Substitutions in a minibinder against heat shock protein beta-7

The target is the sHSP domain of human heat shock protein beta-7.

Target sequence: PLAFPARPGGAGNIKTLGDAYEFAVDVRDFSPEDIIVTTSNNHIEVRAEKLAADGTVMNTFAHKCQLPEDVDPTSVTSALREDGSLTIRARRHPHTEHVQQTFRTEIKI

Starting binder sequence: GSSAEFEKQLRRLRRLMRALRRARKAGDPEAAKEIAAEIKALIREIAENNGRHIILPPGFSLSAQ

Backbone model:
């Protein structure tokens, strides 16, 4: 089930799911309030920061990923899974002017 | 610059998110409502000033329901 040979502590398990991109970030040491996900243009950044009881920073995590330009930035979502991974999903922009789907062979546009 | 301002805003956002969790756990709906409003305003400010959009983690609902 969750025994997939996923890379521990890793990011960059980017998958293409039809009309969407998905990647996972290992955040098992962090609670939801420790995690901030931001998007800017086609960049997605995951930052996490855990504080000790005395208020000092115990652990930090940062990962930045650049998605293809055909991503709809308003479609970016996140989901925290039971195995401690944070899944980021982004859908492709439904755009007909930059069509290259079935005729991938050349880009003349 | 704007990078230093963004980092300051992120630290404030993190403090507010932790405060919201504490207020909800303590059963203080008035405090939670005020903190959620501050979070909403800060997220808007970040988007307007930096062009960056915050995606709230699962379990953080800013609606009072």
């Amino acid at each position: 089930p969750l025994a997939f040979p996923a890379r521990p502590g890793g990011a960059g398990n980017i998958k293409t799911l039809g009309d969407a991109y998905e990647f996972a970030v290992d955040v098992r040491d962090f609670s939801p309030e420790d995690i901030i996900v931001t998007t800017s243009n086609n960049h997605i950044e995951v930052r996490a920061e855990k504080l000790a009881a005395d208020g000092t920073v115990m652990n930090t995590f940062a990962h930045k990923c650049q998605l293809p330009e055909d991503v709809d930035p308003t479609s970016v979502t996140s989901a925290l899974r039971e195995d401690g991974s944070l899944t980021i999903r982004a859908r492709r922009h439904p755009h007909t002017e930059h069509v290259q789907q079935t005729f991938r062979t050349e880009i003349k546009i | 610059g704007s990078s230093a301002e963004f980092e300051k805003q992120l630290r404030r956002l993190r403090r507010l998110m932790r405060a919201l969790r504490r207020a909800r756990k303590a059963g203080d709906p008035e405090a939670a409502k005020e903190i959620a409003a501050e979070i909403k305003a800060l997220i808007r400010e970040i988007a307007e000033n930096n062009g960056r959009h915050i995606i709230l983690p699962p379990g953080f609902s800013l609606s009072a329901q």

However plausible they look, the structures and binding effects described here are computed predictions, not measurements.

Variant 1. H53Q+I54V ranks slightly better than the starting design. Both positions lie in the binder's strand. Gln53 keeps the main-chain hydrogen bond that His53 makes with target Thr39, a bond that needs no particular side chain. Ile54 rests against target Ile36 and Thr38, whereas the shorter Val54 only grazes them and Val37. These contacts do not explain the small gain. The variant becomes the parent, the design on which further substitutions are made.

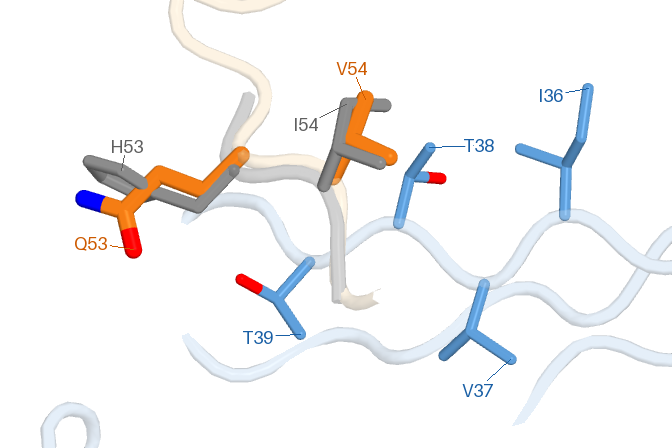
H53Q+I54V beside target Ile36, Val37, Thr38 and Thr39, with old side chains in gray, new ones in orange and target residues in blue. Only one of the repeated predictions is pictured each time, with dashes for its possible hydrogen bonds; the discussion ignores those that don't recur across predictions.

Variant 2. L56S+P57F is a poorer predicted binder than the parent and is dropped. Leu56 in the binder's strand and Pro57 in the following loop touch the target only lightly. Their replacements do more: Ser56 hydrogen-bonds to target Val37 and Ser78, and Phe57 lies against target Ile36. However, the main-chain bond with target Thr39 moves from binder Gln53 to Val54, and binder Leu10 and Met17 lose target Ile36 and Glu33, respectively. This suggests a slip in strand register that disturbs the first helix.

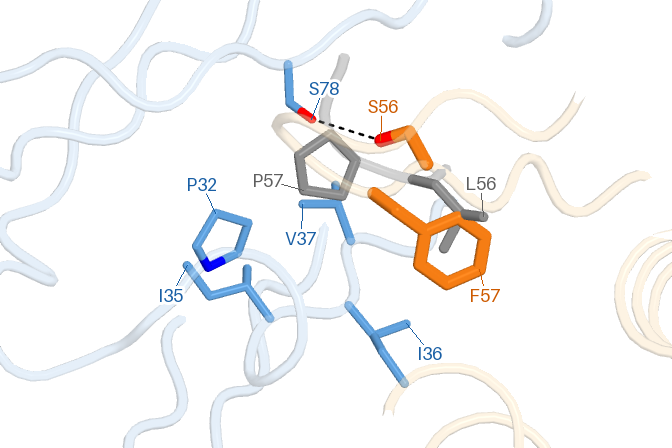
L56S+P57F with target Pro32, Ile35, Ile36, Val37 and Ser78.

Variant 3. F6M+R21V+K25R+Q53L leaves predicted affinity about the same. In the binder's strand, Leu53 keeps the backbone bond to target Thr39 and adds contact with target Pro73 and Thr74. In the first helix, Val21 still touches target Glu33 but cannot form arginine's salt bridge, Met6 loses a glancing contact with target Arg47, and position 25 stays off the interface. Binder Arg18 also loses its hold on target Glu49 and Leu51. Gains and losses may cancel, and the parent stays.

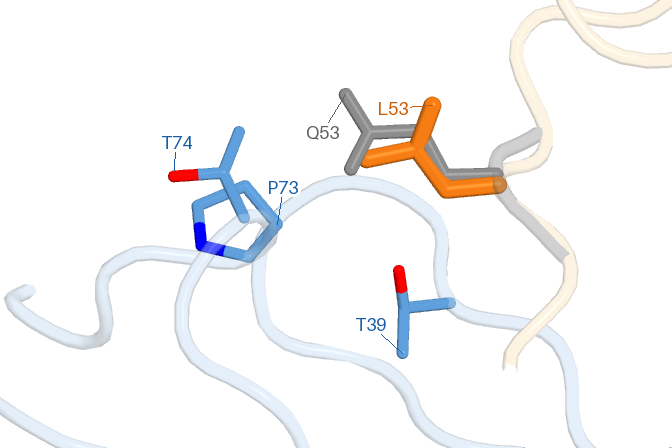
Q53L with target Thr39, Pro73 and Thr74.

Variant 4. R14W+R52V is predicted to stabilize the complex. Arg14, in the binder's first helix, touches target Ile36 and forms a salt bridge with target Glu49. Trp14 spreads its broad ring across target Asp34, Ile36, Arg47, Ala48 and Glu49 and hydrogen-bonds to the Asp34 backbone, while binder Arg11 takes over the salt bridge. In the loop before the binder's strand, Val52 removes a positive charge near target Arg47 and settles against target Thr38. Wider packing and reduced repulsion could both contribute, and both substitutions enter the new parent.

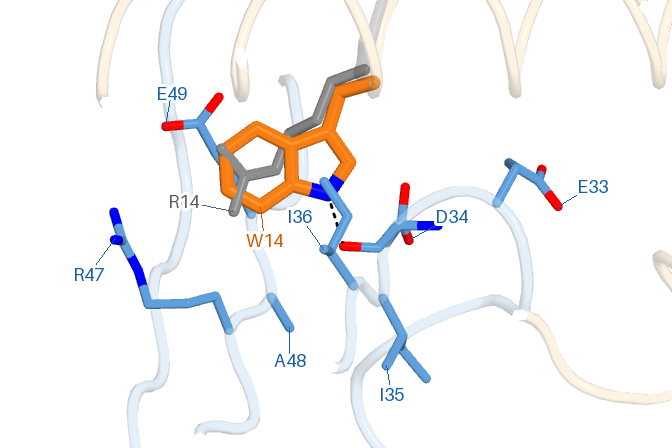
R14W with target Glu33 to Ile36 and Arg47 to Glu49.

Variant 5. A19R+Q53L comes out level with the parent in the prediction and is not kept. Position 19 in the binder's first helix makes no lasting target contact as either residue. Leu53 preserves the main-chain bond to target Thr39, this time without added packing. Nearby, binder Val52 gains target Ser40, and binder Ile55 trades target Thr77 for Thr39, apparently to little effect.

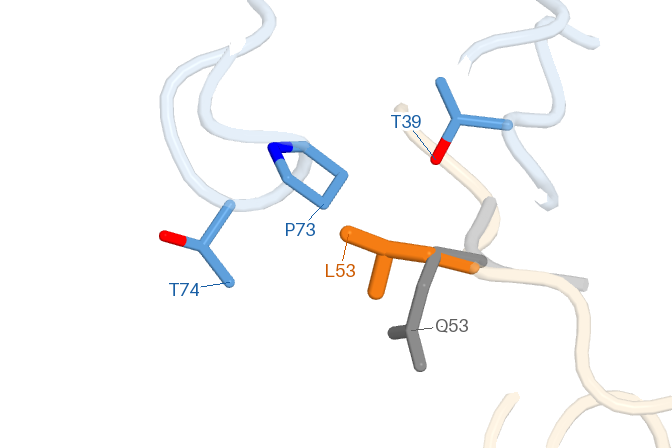
Q53L shown near target Thr39, Pro73 and Thr74.

Variant 6. With V52L+Q53N, predicted affinity is lower, so the parent stands. Binder Val52 sits against target Thr38, but the longer Leu52 only skims target Thr38, Thr39 and Ser40. Asn53 retains the backbone bond to Thr39. A compact, beta-branched side chain may fit position 52 better, although the asparagine could share responsibility.

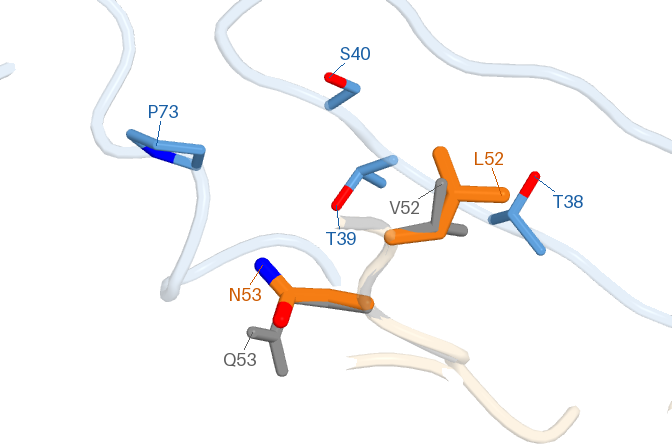
V52L+Q53N with target Thr38, Thr39, Ser40 and Pro73.

Variant 7. E30A+S61K ranks about the same as the parent and is set aside. Position 30 is in the binder's second helix and position 61 in its terminal loop, and neither engages the target steadily before or after. The salt bridge from binder Arg11 to target Glu49 disappears without evident cost, which suggests that it contributes little.

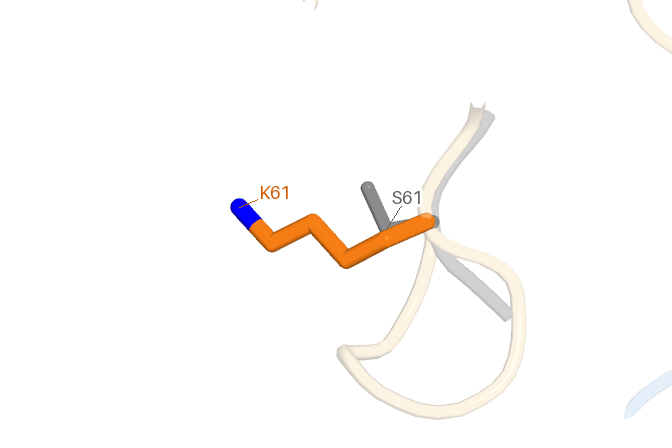
S61K, with no target residue near enough to be drawn.

Variant 8. A31R+K33R+A41R+G59E comes out slightly ahead in the prediction. The three arginines lie in the binder's second helix and, like the residues they replace, have no persistent target contact. In the terminal loop, where Gly59 has none either, Glu59 lies against target Leu80 and hydrogen-bonds to its backbone. That is the most visible explanation, but an effect of the arginines on overall charge cannot be excluded. All four substitutions are carried forward.

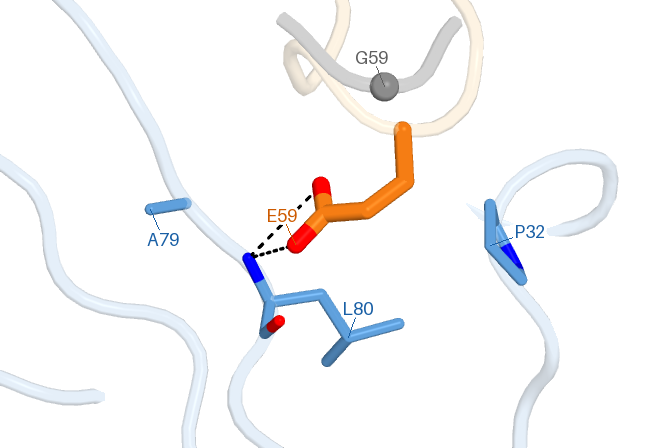
G59E with target Pro32, Ala79 and Leu80.

Variant 9. E7D+W14F+R21V+Q53L makes no clear difference to predicted affinity, and the parent is retained. Binder Asp7 keeps the salt bridge to target Arg47. Phe14 covers much the same surface as tryptophan but lacks the hydrogen bond to target Asp34. Val21 gives up the salt bridge to target Glu33, while Leu53 reaches target Pro73 and Thr74. In this combination, a phenyl ring seems an adequate stand-in for the indole.

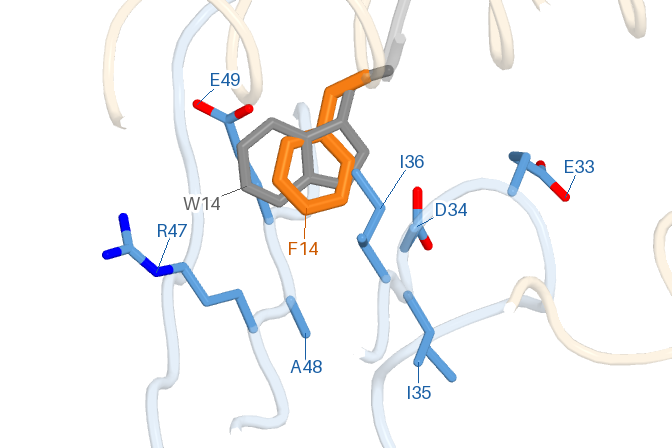
W14F with target Glu33 to Ile36 and Arg47 to Glu49.

Variant 10. W14L+M17R+Q53L+E59D is predicted to destabilize the complex and is discarded. Binder Leu14 loses target Arg47 and Ala48, along with the hydrogen bond to Asp34. Arg17 bonds to the backbone of target Pro32 and Ile35 but gives up methionine's contact with Ile36. Asp59 still touches target Leu80 without the hydrogen bond, and Leu53 picks up target Thr74 and Phe103. Thinner nonpolar packing under the first helix is a plausible cause, though no substitution is isolated.

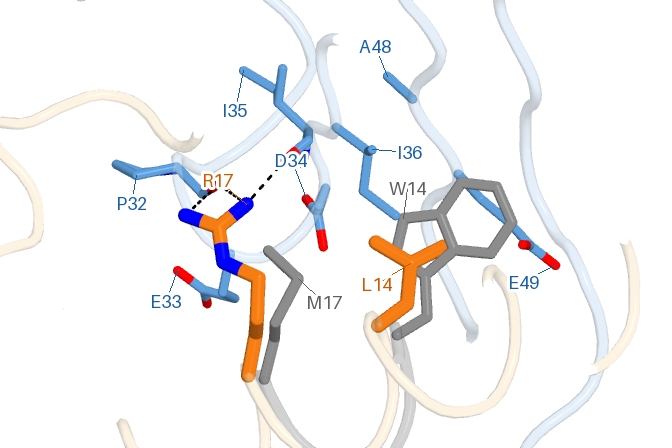
W14L+M17R with target Pro32 to Ile36, Ala48 and Glu49.

Variant 11. F6E+W14V is a far poorer predicted binder than the parent. Of the target patch that Trp14 covers, Val14 reaches only Ile36, and the hydrogen bond is gone. One helical turn away, binder Leu10 loses target Ile36 and Arg47. Position 6 has no stable target contact as either residue. Valine is small and poorly suited to helices, so it may loosen this whole face, although Glu6 could act indirectly. Neither is kept.

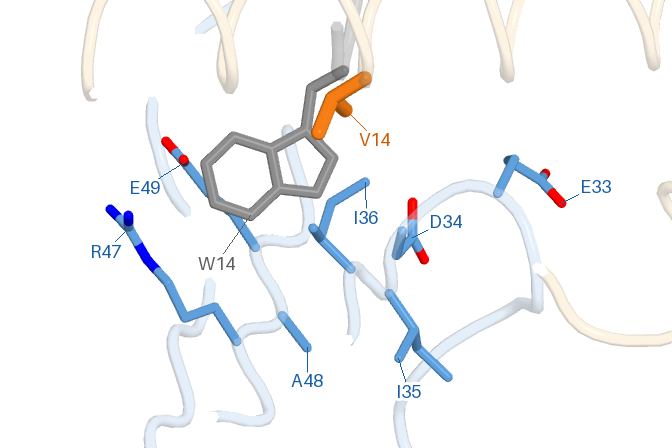
W14V with target Glu33 to Ile36 and Arg47 to Glu49.

Variant 12. R21V+Q53L ranks on a par with the parent, which stays. Binder Val21 again touches target Glu33 without a salt bridge, and Leu53 adds target Thr74 while keeping its backbone bond. The pair also appears in variants 3 and 9, with similar outcomes. Since Q53L brings no clear gain in variant 5, it is probably not masking a large cost at position 21.

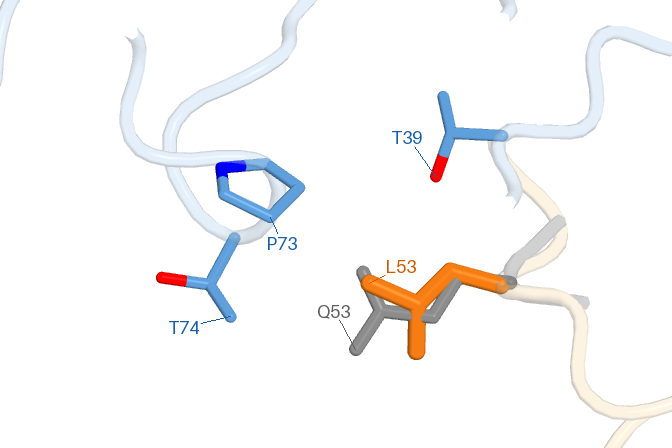
Q53L alongside target Thr39, Pro73 and Thr74.

Variant 13. For W14H+P58L, predicted affinity is essentially unchanged. Binder His14 touches only target Asp34 and Ile36 and lacks tryptophan's hydrogen bond. In the terminal loop, Pro58 merely brushes target Ser78 and Ala79, whereas Leu58 forms a main-chain hydrogen bond with Ser78, perhaps because replacing proline frees a backbone NH. That bond may offset a loss at position 14, or the small aromatic ring may suffice. The variant is not adopted.

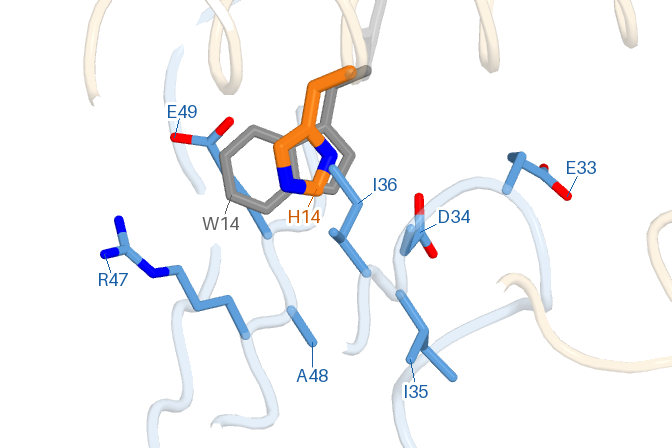
W14H with target Glu33 to Ile36 and Arg47 to Glu49.

Variant 14. R21V+P58S is neither a better nor a poorer predicted binder, and the parent remains. Ser58 makes the same main-chain bond to target Ser78 as leucine does, consistent with a backbone effect. The salt bridges from binder Arg21 to target Glu33 and from binder Arg11 to target Glu49 are both lost. Either these changes are all minor or they balance.

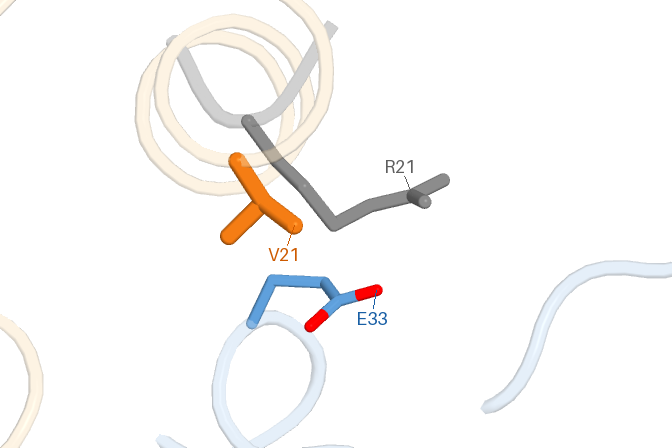
R21V with target Glu33.

Variant 15. W14Y+M17L comes out behind in the prediction and is dropped. Binder Tyr14 contacts target Asp34, Ile36 and Glu49, but misses Arg47, Ala48 and the backbone hydrogen bond. Leu17 keeps target Glu33 and loses Ile36. New contacts between binder Ser61 and target Lys108 evidently do not compensate. Because variants with phenylalanine or histidine at position 14 hold level, ring size alone is an unlikely explanation. The tyrosine hydroxyl or the loss of flexible Met17 may matter.

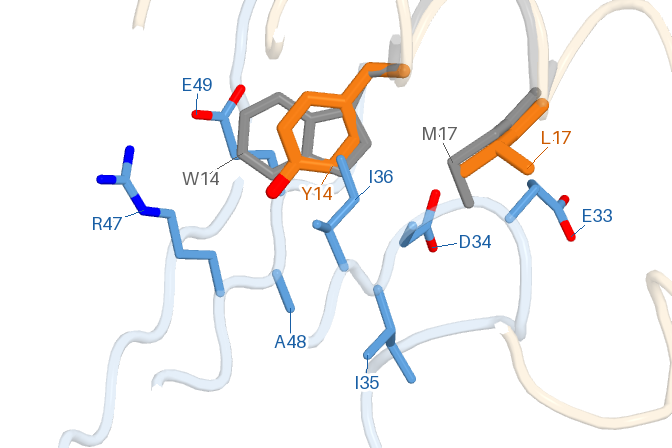
W14Y+M17L with target Glu33 to Ile36 and Arg47 to Glu49.

Variant 16. W14L+Q53L ranks worse than the parent and is not kept. Binder Leu14 holds target Asp34 and Ile36 but loses the hydrogen bond and the stretch from Arg47 to Glu49. Leu53 adds target Thr74, Ile107 and Ile109. As Q53L occurs in several variants that match their parent, W14L is the likely cause, perhaps because a branched aliphatic side chain lies less well on this surface than a flat ring.

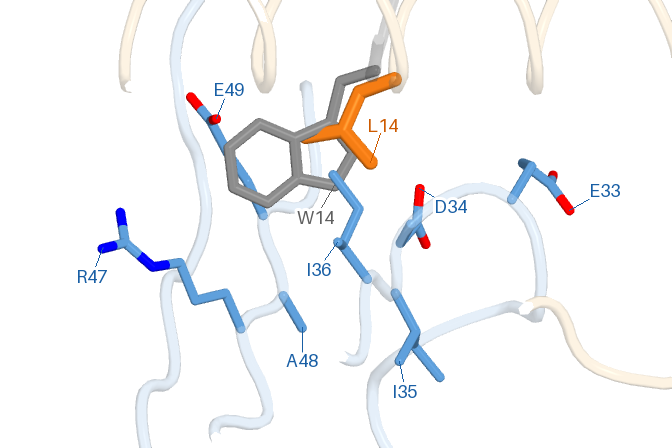
W14L with target Glu33 to Ile36 and Arg47 to Glu49.

Variant 17. P58S+E59D is predicted to leave the complex about as stable as before. Binder Ser58 hydrogen-bonds to the backbone of target Ser78 through both its main chain and its side chain. The shorter Asp59 keeps the bond to the backbone of target Leu80 but no longer rests against that residue. The loop appears to exchange one modest interaction for another, and the parent is unchanged.

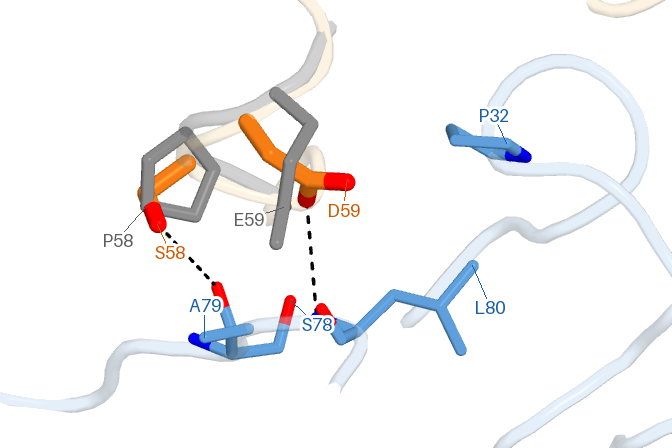
P58S+E59D with target Pro32, Ser78, Ala79 and Leu80.

The best design overall is variant 8, which carries R14W+A31R+K33R+A41R+R52V+H53Q+I54V+G59E. It is a far better predicted binder than the starting design, and its interface is modelled with confidence.

Final binder sequence: GSSAEFEKQLRRLWRLMRALRRARKAGDPERAREIAAEIKRLIREIAENNGVQVILPPEFSLSAQ

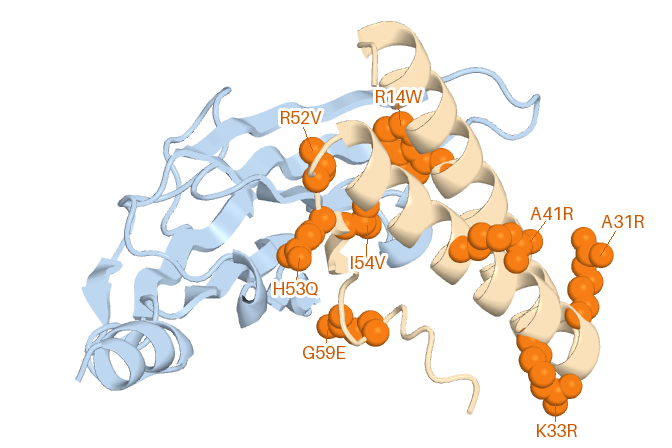
The whole final complex, with the target in pale blue, the binder in pale orange and side chains that differ from the start as orange spheres.

The predictions favor a binder that lays a helix over target Ile36 and pairs a strand with target Val37 to Thr39. On the helix, position 14 is best supported as tryptophan, which spans target Asp34, Ile36 and Arg47 to Glu49. Phenylalanine and histidine are tolerated in the combinations tried, while variants with leucine, tyrosine and especially valine fall behind, each alongside other substitutions. Binder Leu10, Leu13 and Met17 complete the nonpolar cover of target Ile36. Both variants replacing Met17 rank worse, though both also alter Trp14. Around this core, binder Glu7 pairs with target Arg47 and binder Arg18 with target Asp34, while the salt bridges from binder Arg11 and Arg21 appear dispensable.

Along the strand, the predictions favor keeping the main-chain bonds from binder position 53 to target Thr39 and from binder Ile55 to target Val37, with the nonpolar Ile55 side chain against target Val37, Val76 and Thr77. Position 53 accepts glutamine or leucine. At position 52, compact, uncharged valine appears preferable to arginine or leucine. In the terminal loop, Phe60 covers target Pro32 and Glu33, Glu59 may add a little at target Leu80, and position 58 is permissive. The changes to avoid, on these predictions, are an aliphatic residue at position 14, a positive charge at position 52 near target Arg47, and substitutions at positions 56 and 57 that shift the strand's register.